Mutating an antibody against a bacterial RidA family protein

The surface that the binder covers on this bacterial RidA family protein is mostly helical and highly charged. Arginines alternate with acidic side chains along its central helix, and loops border it on either side. The binder is an antibody Fv, made of heavy-chain and light-chain variable domains.

Target sequence: MSSSQHPYSLAFEKDGVVYISGATSIDYATHQPVEGDAQAVDAALDEVERRLRSVGLELRHIVKATYFLVDLGLREHANRQFETRFQDPRPARTVVGVAANPYGGKCVIDVIAHR

Starting antibody: VH: EVQLVQSGAEVKKPGASVKVSCKASGYNIALGEVYWVRQAPGQGLEWIGEIDPYLNFENFNEKFKSRATLTVDTSTSTAYLELSSLRSEDTAVYYCARGFQMDYWGQGTLVTVSS VL: DIQMTQSPSSLSASVGDRVTITCKASQNIGTSLAWFQQKPGKAPKGLIRSASSLVSGVPSRFSGSGSGTDFTLTISSLQPEDFATYYCQQWVGGLITFGQGTKVEIK

Computed backbone of the complex, before any changes:
Amino acid sequence: MSSSQHPYSLAFEKDGVVYISGATSIDYATHQPVEGDAQAVDAALDEVERRLRSVGLELRHIVKATYFLVDLGLREHANRQFETRFQDPRPARTVVGVAANPYGGKCVIDVIAHR
Amino acid sequence: EVQLVQSGAEVKKPGASVKVSCKASGYNIALGEVYWVRQAPGQGLEWIGEIDPYLNFENFNEKFKSRATLTVDTSTSTAYLELSSLRSEDTAVYYCARGFQMDYWGQGTLVTVSS
Amino acid sequence: DIQMTQSPSSLSASVGDRVTITCKASQNIGTSLAWFQQKPGKAPKGLIRSASSLVSGVPSRFSGSGSGTDFTLTISSLQPEDFATYYCQQWVGGLITFGQGTKVEIK
């Protein structure tokens, strides 16, 4: 709900639609980047899940996910994650390569979810 | 270097309250979840609830919701579980744990409730 | 509520044995499952997250598998330090629940 520590919302709901701001592949308590390719992709989704839980939602409520990858070789890990963490019909997805993510994170994920 | 250090053992009478502390060091407690789990003698693990000061969110096992209060004092880096209306069945070791993955745990606090 | 049932509740094994512990969810939890190890008098320690992901620093003899409702923790070659109680944990449905535990004892 409220984000007193950021100039933006970490989770924002309007009319049953929930918008999750980009979740970076870091340990959010220390801000250190997660090493390892699969581990980074998992860490970004873990933070998305944490934010969804704070508003009473789960991964199954995601309808759209966007992945920002510093190396498109990470796409195979994102595909495996999609196959294991989501049931059919899986969310729509965009994957894009980027020059950098905050805190040196390998992966950022943002999502749109419906209640 | 992440550590969670809990307050010492407590002996209480039925009907009393107990407040267990969990002091964090090596990370910023304001940025992560704190989970509370208990274990009665010879029994398994039982989740009590969670508090996330970063997302301003709490969630409880329904069994404890009416009697448990979770707080975090960021100025002292300390999380608290307060459990009221104690019964003999509340005799257990109470643990705090950090993070969605529960990657660091306190040493446990024995609370004994006896007449 | 999602119930987690572990099998067996206890087992005896020798050093070097392959040990398999199962955990069954009362409904589909995808891969939202973790495994913990607990030794007497100690706090639990994470082993596996998201059903199959090995926690950093955990020996490679530990592995996890499964999705949906049926999950397995495997210790490929049991070591003396592996005698402990093992718990599965799920977090789907807004609640965290643990299995009842599996005690692994020396034969």
């Amino acid at each position: 709900m409220s984000s007193s520590q950021h100039p933006y919302s970490l989770a924002f709901e309007k009319d049953g639609v929930v918008y999750i701001s980009g979740a970076t592949s870091i340990d959010y308590a220390t801000h250190q980047p997660v090493e390892g390719d699969a581990q980074a992709v998992d860490a970004a989704l873990d933070e998305v899940e944490r934010r969804l839980r704070s508003v009473g939602l789960e991964l199954r409520h995601i309808v759209k996910a966007t992945y920002f990858l510093v190396d498109l070789g990470l796409r195979e890990h994102a595909n495996r994650q999609f196959e294991t963490r989501f049931q059919d019909p899986r969310p729509a997805r965009t994957v894009v390569g980027v020059a950098a993510n905050p805190y040196g994170g390998k992966c950022v994920i943002d999502v749109i979810a419906h209640r | 270097e992440v550590q969670l250090v809990q307050s010492g053992a407590e002996v209480k009478k039925p009907g009393a309250s107990v407040k267990v502390s969990c002091k964090a060091s090596g990370y910023n407690i304001a940025l992560g979840e704190v989970y509370w789990v208990r274990q009665a003698p010879g029994q398994g693990l039982e989740w009590i609830g969670e508090i996330d000061p970063y997302l301003n969110f709490e969630n409880f096992n329904e069994k404890f919701k009416s009697r448990a209060t979770l707080t975090v004092d960021t100025s002292t880096s300390t999380a608290y579980l307060e459990l009221s209306s104690l019964r003999s069945e509340d005799t257990a070791v109470y643990y705090c744990a950090r993070g969605f993955q529960m990657d660091y745990w306190g040493q446990g606090t024995l609370v004994t409730v006896s007449s | 509520d999602i119930q987690m049932t572990q099998s067996p509740s206890s087992l005896s094994a020798s050093v070097g044995d392959r040990v398999t512990i199962t955990c069954k969810a009362s409904q589909n939890i995808g891969t939202s499952l973790a495994w913990f190890q607990q030794k007497p008098g100690k706090a639990p320690k994470g082993l596996i997250r998201s059903a199959s992901s090995l926690v950093s620093g955990v020996p490679s003899r530990f592995s996890g598998s499964g999705s949906g409702t049926d999950f397995t923790l495997t210790i490929s070659s049991l070591q003396p330090e592996d005698f402990a109680t093992y718990y599965c944990q799920q977090w789907v449905g807004g609640l965290i629940t643990f299995g009842q535990g599996t005690k692994v004892e020396i034969k």

Residues are numbered sequentially along each chain, without an antibody numbering scheme. Every structure and effect described here comes from computer prediction of the interface, not from measurement. Each round is compared with the parent sequence, the best design up to that point.

Round 1 makes the heavy-chain mutation L31I, and predicted affinity falls sharply. The leucine, in CDR-H1, rests against target A29, whereas the isoleucine variant cannot be placed reliably on the target. The two side chains are isomers, so shape is the likely issue: isoleucine branches next to the backbone and may crowd the loop.

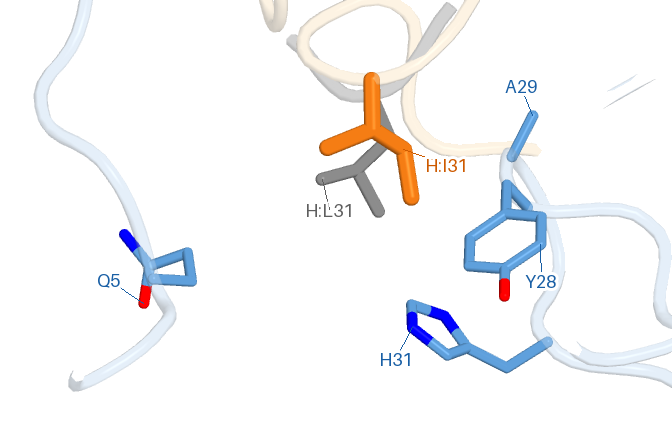
Heavy-chain L31I near target Y28, A29 and H31, with the old side chain gray, the new one orange and target residues blue. Throughout, dashed lines are the polar contacts of just the one model drawn; the description keeps to bonds found in a majority of the models.

Round 2 tries heavy-chain L55Y in CDR-H2, which lowers predicted affinity. The leucine nestles among target L10, R50, R51 and S54, where the carbon stems of the arginines can offer nonpolar contact. With tyrosine the binding arrangement becomes uncertain, perhaps because a long, rigid ring does not fit that space.

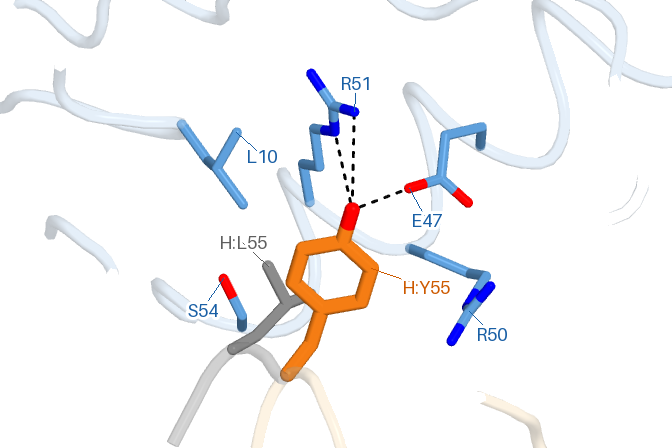
Heavy-chain L55Y among target L10, R50, R51 and S54.

In round 3, light-chain I96M leaves predicted affinity about the same. Either side chain at this CDR-L3 position only grazes target R53. Some heavy-chain packing on target H6, Y28 and L10 disappears without evident cost. The parent sequence keeps its isoleucine.

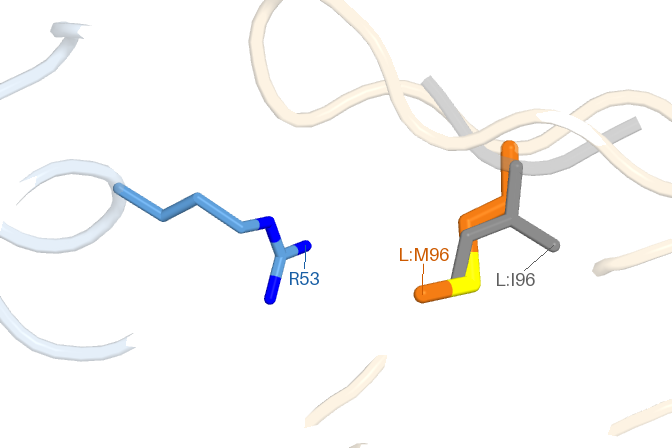
Light-chain I96M beside target R53.

Round 4 introduces heavy-chain Q101F in CDR-H3, and predicted affinity falls. The glutamine hydrogen-bonds to target D46, and the variant has no dependable docked structure. A plausible reading is that phenylalanine leaves the carboxylate facing a ring that cannot donate a hydrogen bond.

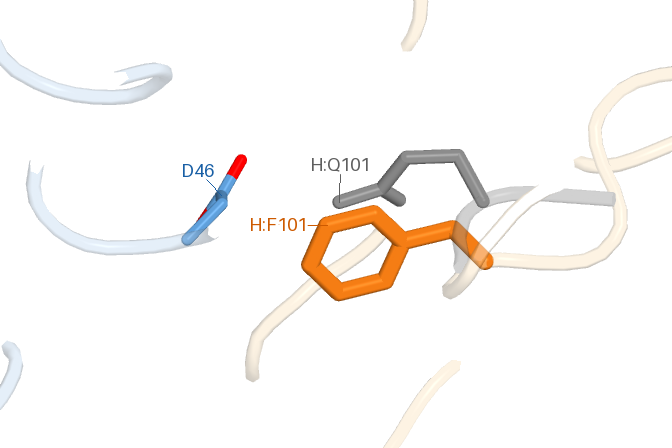
Heavy-chain Q101F beside target D46.

With heavy-chain Y54H in round 5, predicted affinity holds steady. This CDR-H2 tyrosine hydrogen-bonds to target H6 and lies against H6, L10, Y28 and R50. Histidine retains only the L10 contact, and heavy-chain L31 also comes away from target A29. The tyrosine's extra contacts seem to be worth little, but the mutation brings no gain and is not kept.

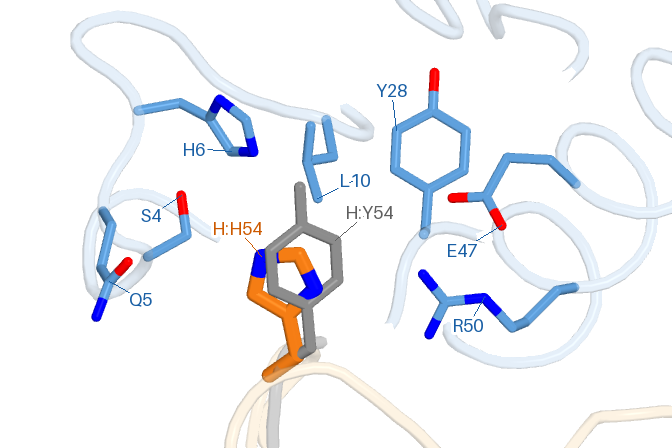
Heavy-chain Y54H near target H6, L10, Y28 and R50.

Round 6 combines heavy-chain Y27R, D52Q and F57D with light-chain T31I, and predicted affinity drops steeply. In the parent sequence, heavy-chain Y27 contacts target A29, heavy-chain D52 forms a salt bridge with target R50, and heavy-chain F57 covers target R53 and S54. Light-chain T31 hydrogen-bonds to target R85. Each mutation changes the chemistry behind one of these interactions, and no trustworthy complex emerges. The loss cannot be assigned to any one of them.

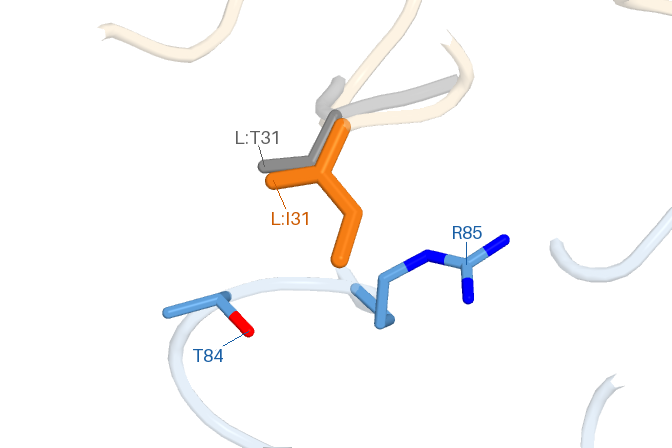
Light-chain T31I near target T84 and R85, with the variant superimposed on the earlier design's pose.

Round 7 tests light-chain G94L in CDR-L3, and predicted affinity declines. The glycine makes only glancing contact with target R53, and the leucine variant's position on the target is unclear. A branched, greasy side chain may suit this polar edge poorly. The starting antibody remains the parent sequence.

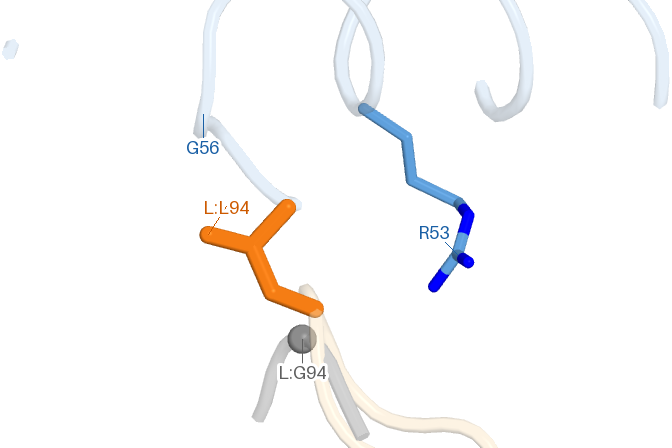
Light-chain G94L near target R53 and G56.

Round 8 makes heavy-chain Y54R, and predicted affinity rises. The arginine keeps the tyrosine's contact with target Y28, gives up H6 and L10, and forms a salt bridge with target E47. That new pairing probably outweighs the nearby positive charges of target R50 and R51. The gain also survives losses elsewhere: the heavy-chain Y35 hydrogen bond to target R53, the heavy-chain D52 salt bridge to target R50, and heavy-chain L55 packing on target L10. Y54R enters the parent sequence.

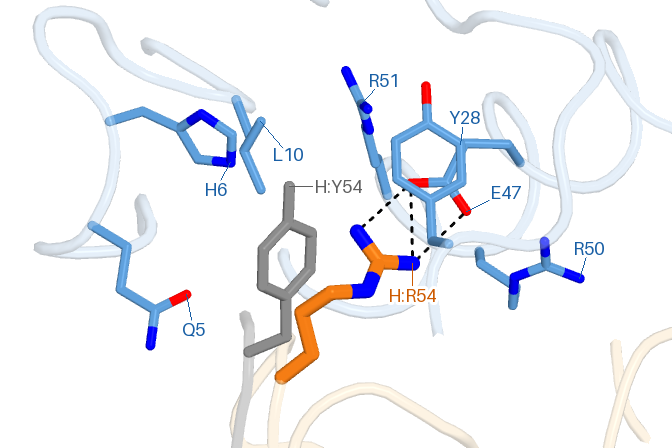
Heavy-chain Y54R among target Y28, E47, R50 and R51.

Light-chain G94Q, in round 9, leaves predicted affinity essentially unchanged. In the current parent sequence, the glycine backbone hydrogen-bonds to target R53. The glutamine instead leans on target G56, while light-chain G93 takes up a backbone bond to R53 and light-chain S32 bonds to target E49. The position can evidently hold a flexible polar side chain, but this mutation is not carried forward.

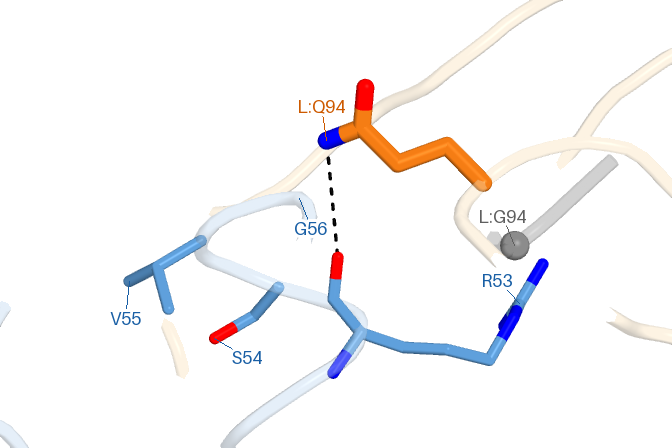
Light-chain G94Q near target R53, S54 and G56, with the old binder superimposed on the new pose.

In round 10, heavy-chain G32N causes a large fall in predicted affinity. The CDR-H1 glycine just brushes target A29, and the asparagine makes fuller contact with it, so the contacts do not explain the loss. The loop may need a backbone shape that glycine adopts most easily.

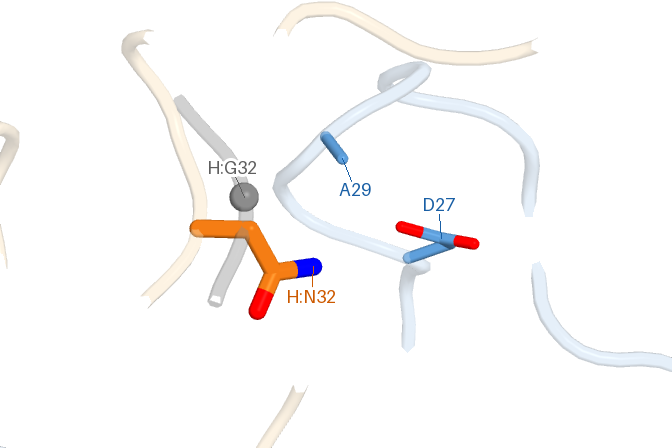
Heavy-chain G32N near target D27 and A29.

Round 11 brings light-chain W91Q, and predicted affinity goes up. This CDR-L3 tryptophan hydrogen-bonds to target E49 in the starting antibody, but in the current parent sequence it only skims target D46, E49 and R85. The glutamine settles against target R53 and makes a backbone hydrogen bond to it, while light-chain S32 bonds to target E49. Removing a bulky, underused ring may let the loop sit closer. W91Q is kept.

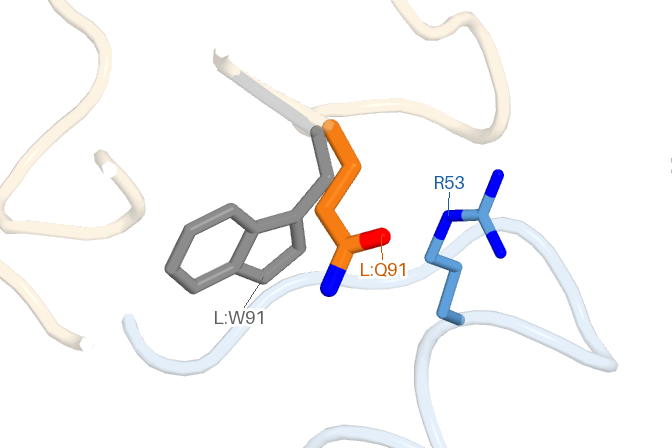
Light-chain W91Q beside target R53, with the old binder superimposed on the new pose.

Round 12 combines light-chain V55Q, G93N, G94Q and L95Q, and predicted affinity rises. Light-chain position 55, in CDR-L2, has no lasting target contact before or after, and position 95 stays at the fringe of target R53. Position 93 goes from a faint touch on target E58 to a backbone hydrogen bond with it. At position 94, the glycine's backbone bond to target R53 gives way to glutamine hydrogen bonds with the backbone of target R53 and S54, plus contact with G56.

An amide suits such a site, since backbone groups at the end of a helix often lack partners. Still, G94Q alone is neutral in round 9, on a different parent sequence, so the credit belongs to the group. All four mutations are carried forward.

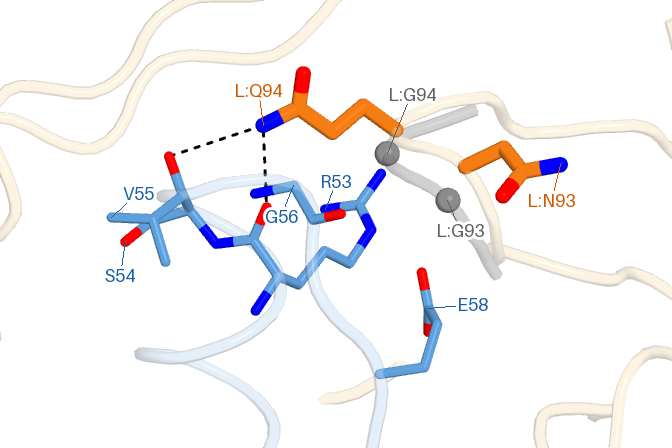
Light-chain G94Q and G93N near target R53, S54, G56 and E58.

Round 13 tries heavy-chain R54I, and predicted affinity falls a long way. The arginine lies on target Y28 and pairs with target E47, while the isoleucine variant yields no credible complex. Isoleucine removes the like-charge clash with target R50 and R51, but it cannot form the salt bridge. Tyrosine and histidine also lack that bridge, so isoleucine's short, branched, wholly nonpolar side chain may add to the cost.

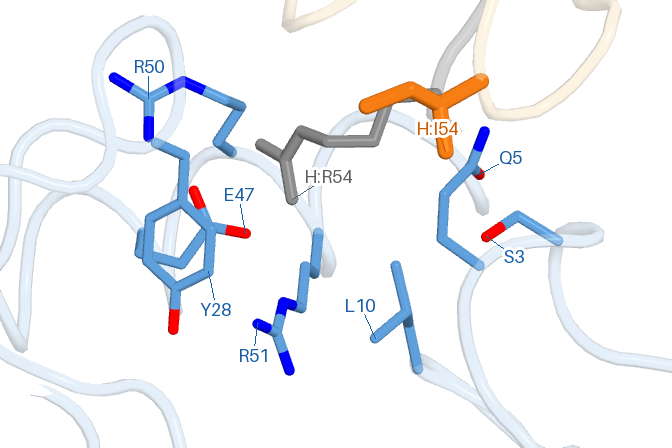
Heavy-chain R54I near target Y28, E47, R50 and R51, with the variant superimposed on the earlier design's pose.

Round 14 makes light-chain S50E in CDR-L2, with no appreciable change in predicted affinity. The serine contacts target R85, and the glutamate adds a salt bridge to it but sits near the like charge of target E49. Light-chain R49 gains a salt bridge to target D42 while approaching the positive R85, and light-chain T31 loses its hydrogen bond to R85. Heavy-chain L31 regains target A29. Gains and losses appear to cancel, and the serine stays.

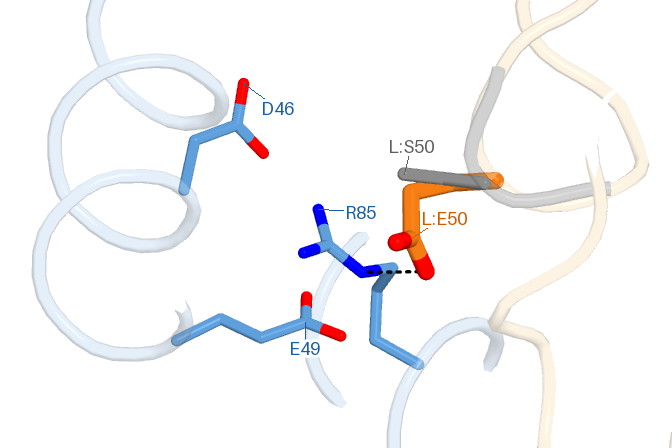
Light-chain S50E near target D46, E49 and R85.

In round 15, light-chain S53T raises predicted affinity. Serine and threonine alike make only marginal contact with target D42 from this CDR-L2 position. Heavy-chain L31 regains its packing on target A29, but it does so in round 14 without benefit, so the contacts leave the gain unexplained. S53T is kept.

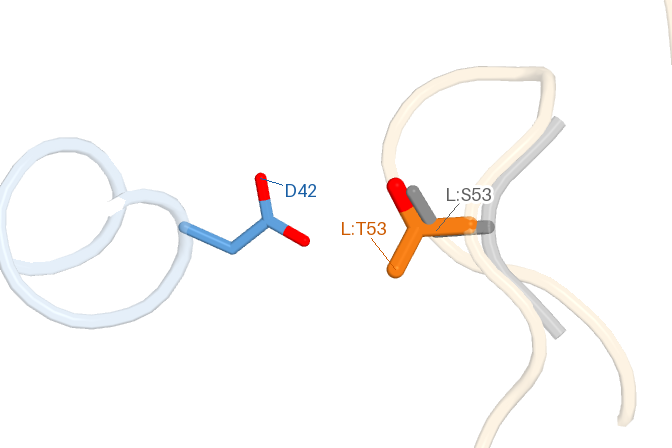
Light-chain S53T beside target D42.

The best design overall carries heavy-chain Y54R and light-chain S53T, V55Q, W91Q, G93N, G94Q and L95Q. Its predicted affinity is far above that of the starting antibody, and its interface is modelled with confidence.

Final antibody: VH: EVQLVQSGAEVKKPGASVKVSCKASGYNIALGEVYWVRQAPGQGLEWIGEIDPRLNFENFNEKFKSRATLTVDTSTSTAYLELSSLRSEDTAVYYCARGFQMDYWGQGTLVTVSS VL: DIQMTQSPSSLSASVGDRVTITCKASQNIGTSLAWFQQKPGKAPKGLIRSASTLQSGVPSRFSGSGSGTDFTLTISSLQPEDFATYYCQQQVNQQITFGQGTKVEIK

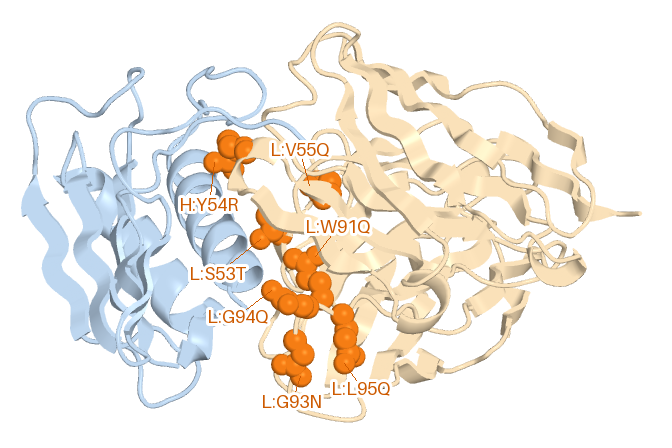
The whole final complex, with the target pale blue, the binder pale orange and side chains that differ from the start as orange spheres.

The predictions favor a binder that matches this target's charges individually. Heavy-chain E33 and E50 pair with target R50 and R53, while heavy-chain R54, heavy-chain R98 and light-chain R49 pair with target E47, D27 and D46. Nonpolar packing comes from heavy-chain Y27 and L31 on target A29, and from heavy-chain L55, F57 and F100 along the central helix.

On the light chain, the predictions favor polar side chains: amides at positions 91, 93 and 94 around target R53 to E58, and small hydroxyl residues at 31, 32 and 50 facing target R85 and E49. They disfavor isoleucine at heavy-chain 31 or 54, aromatic rings at heavy-chain 55 or 101, asparagine in place of heavy-chain G32, and leucine at light-chain 94.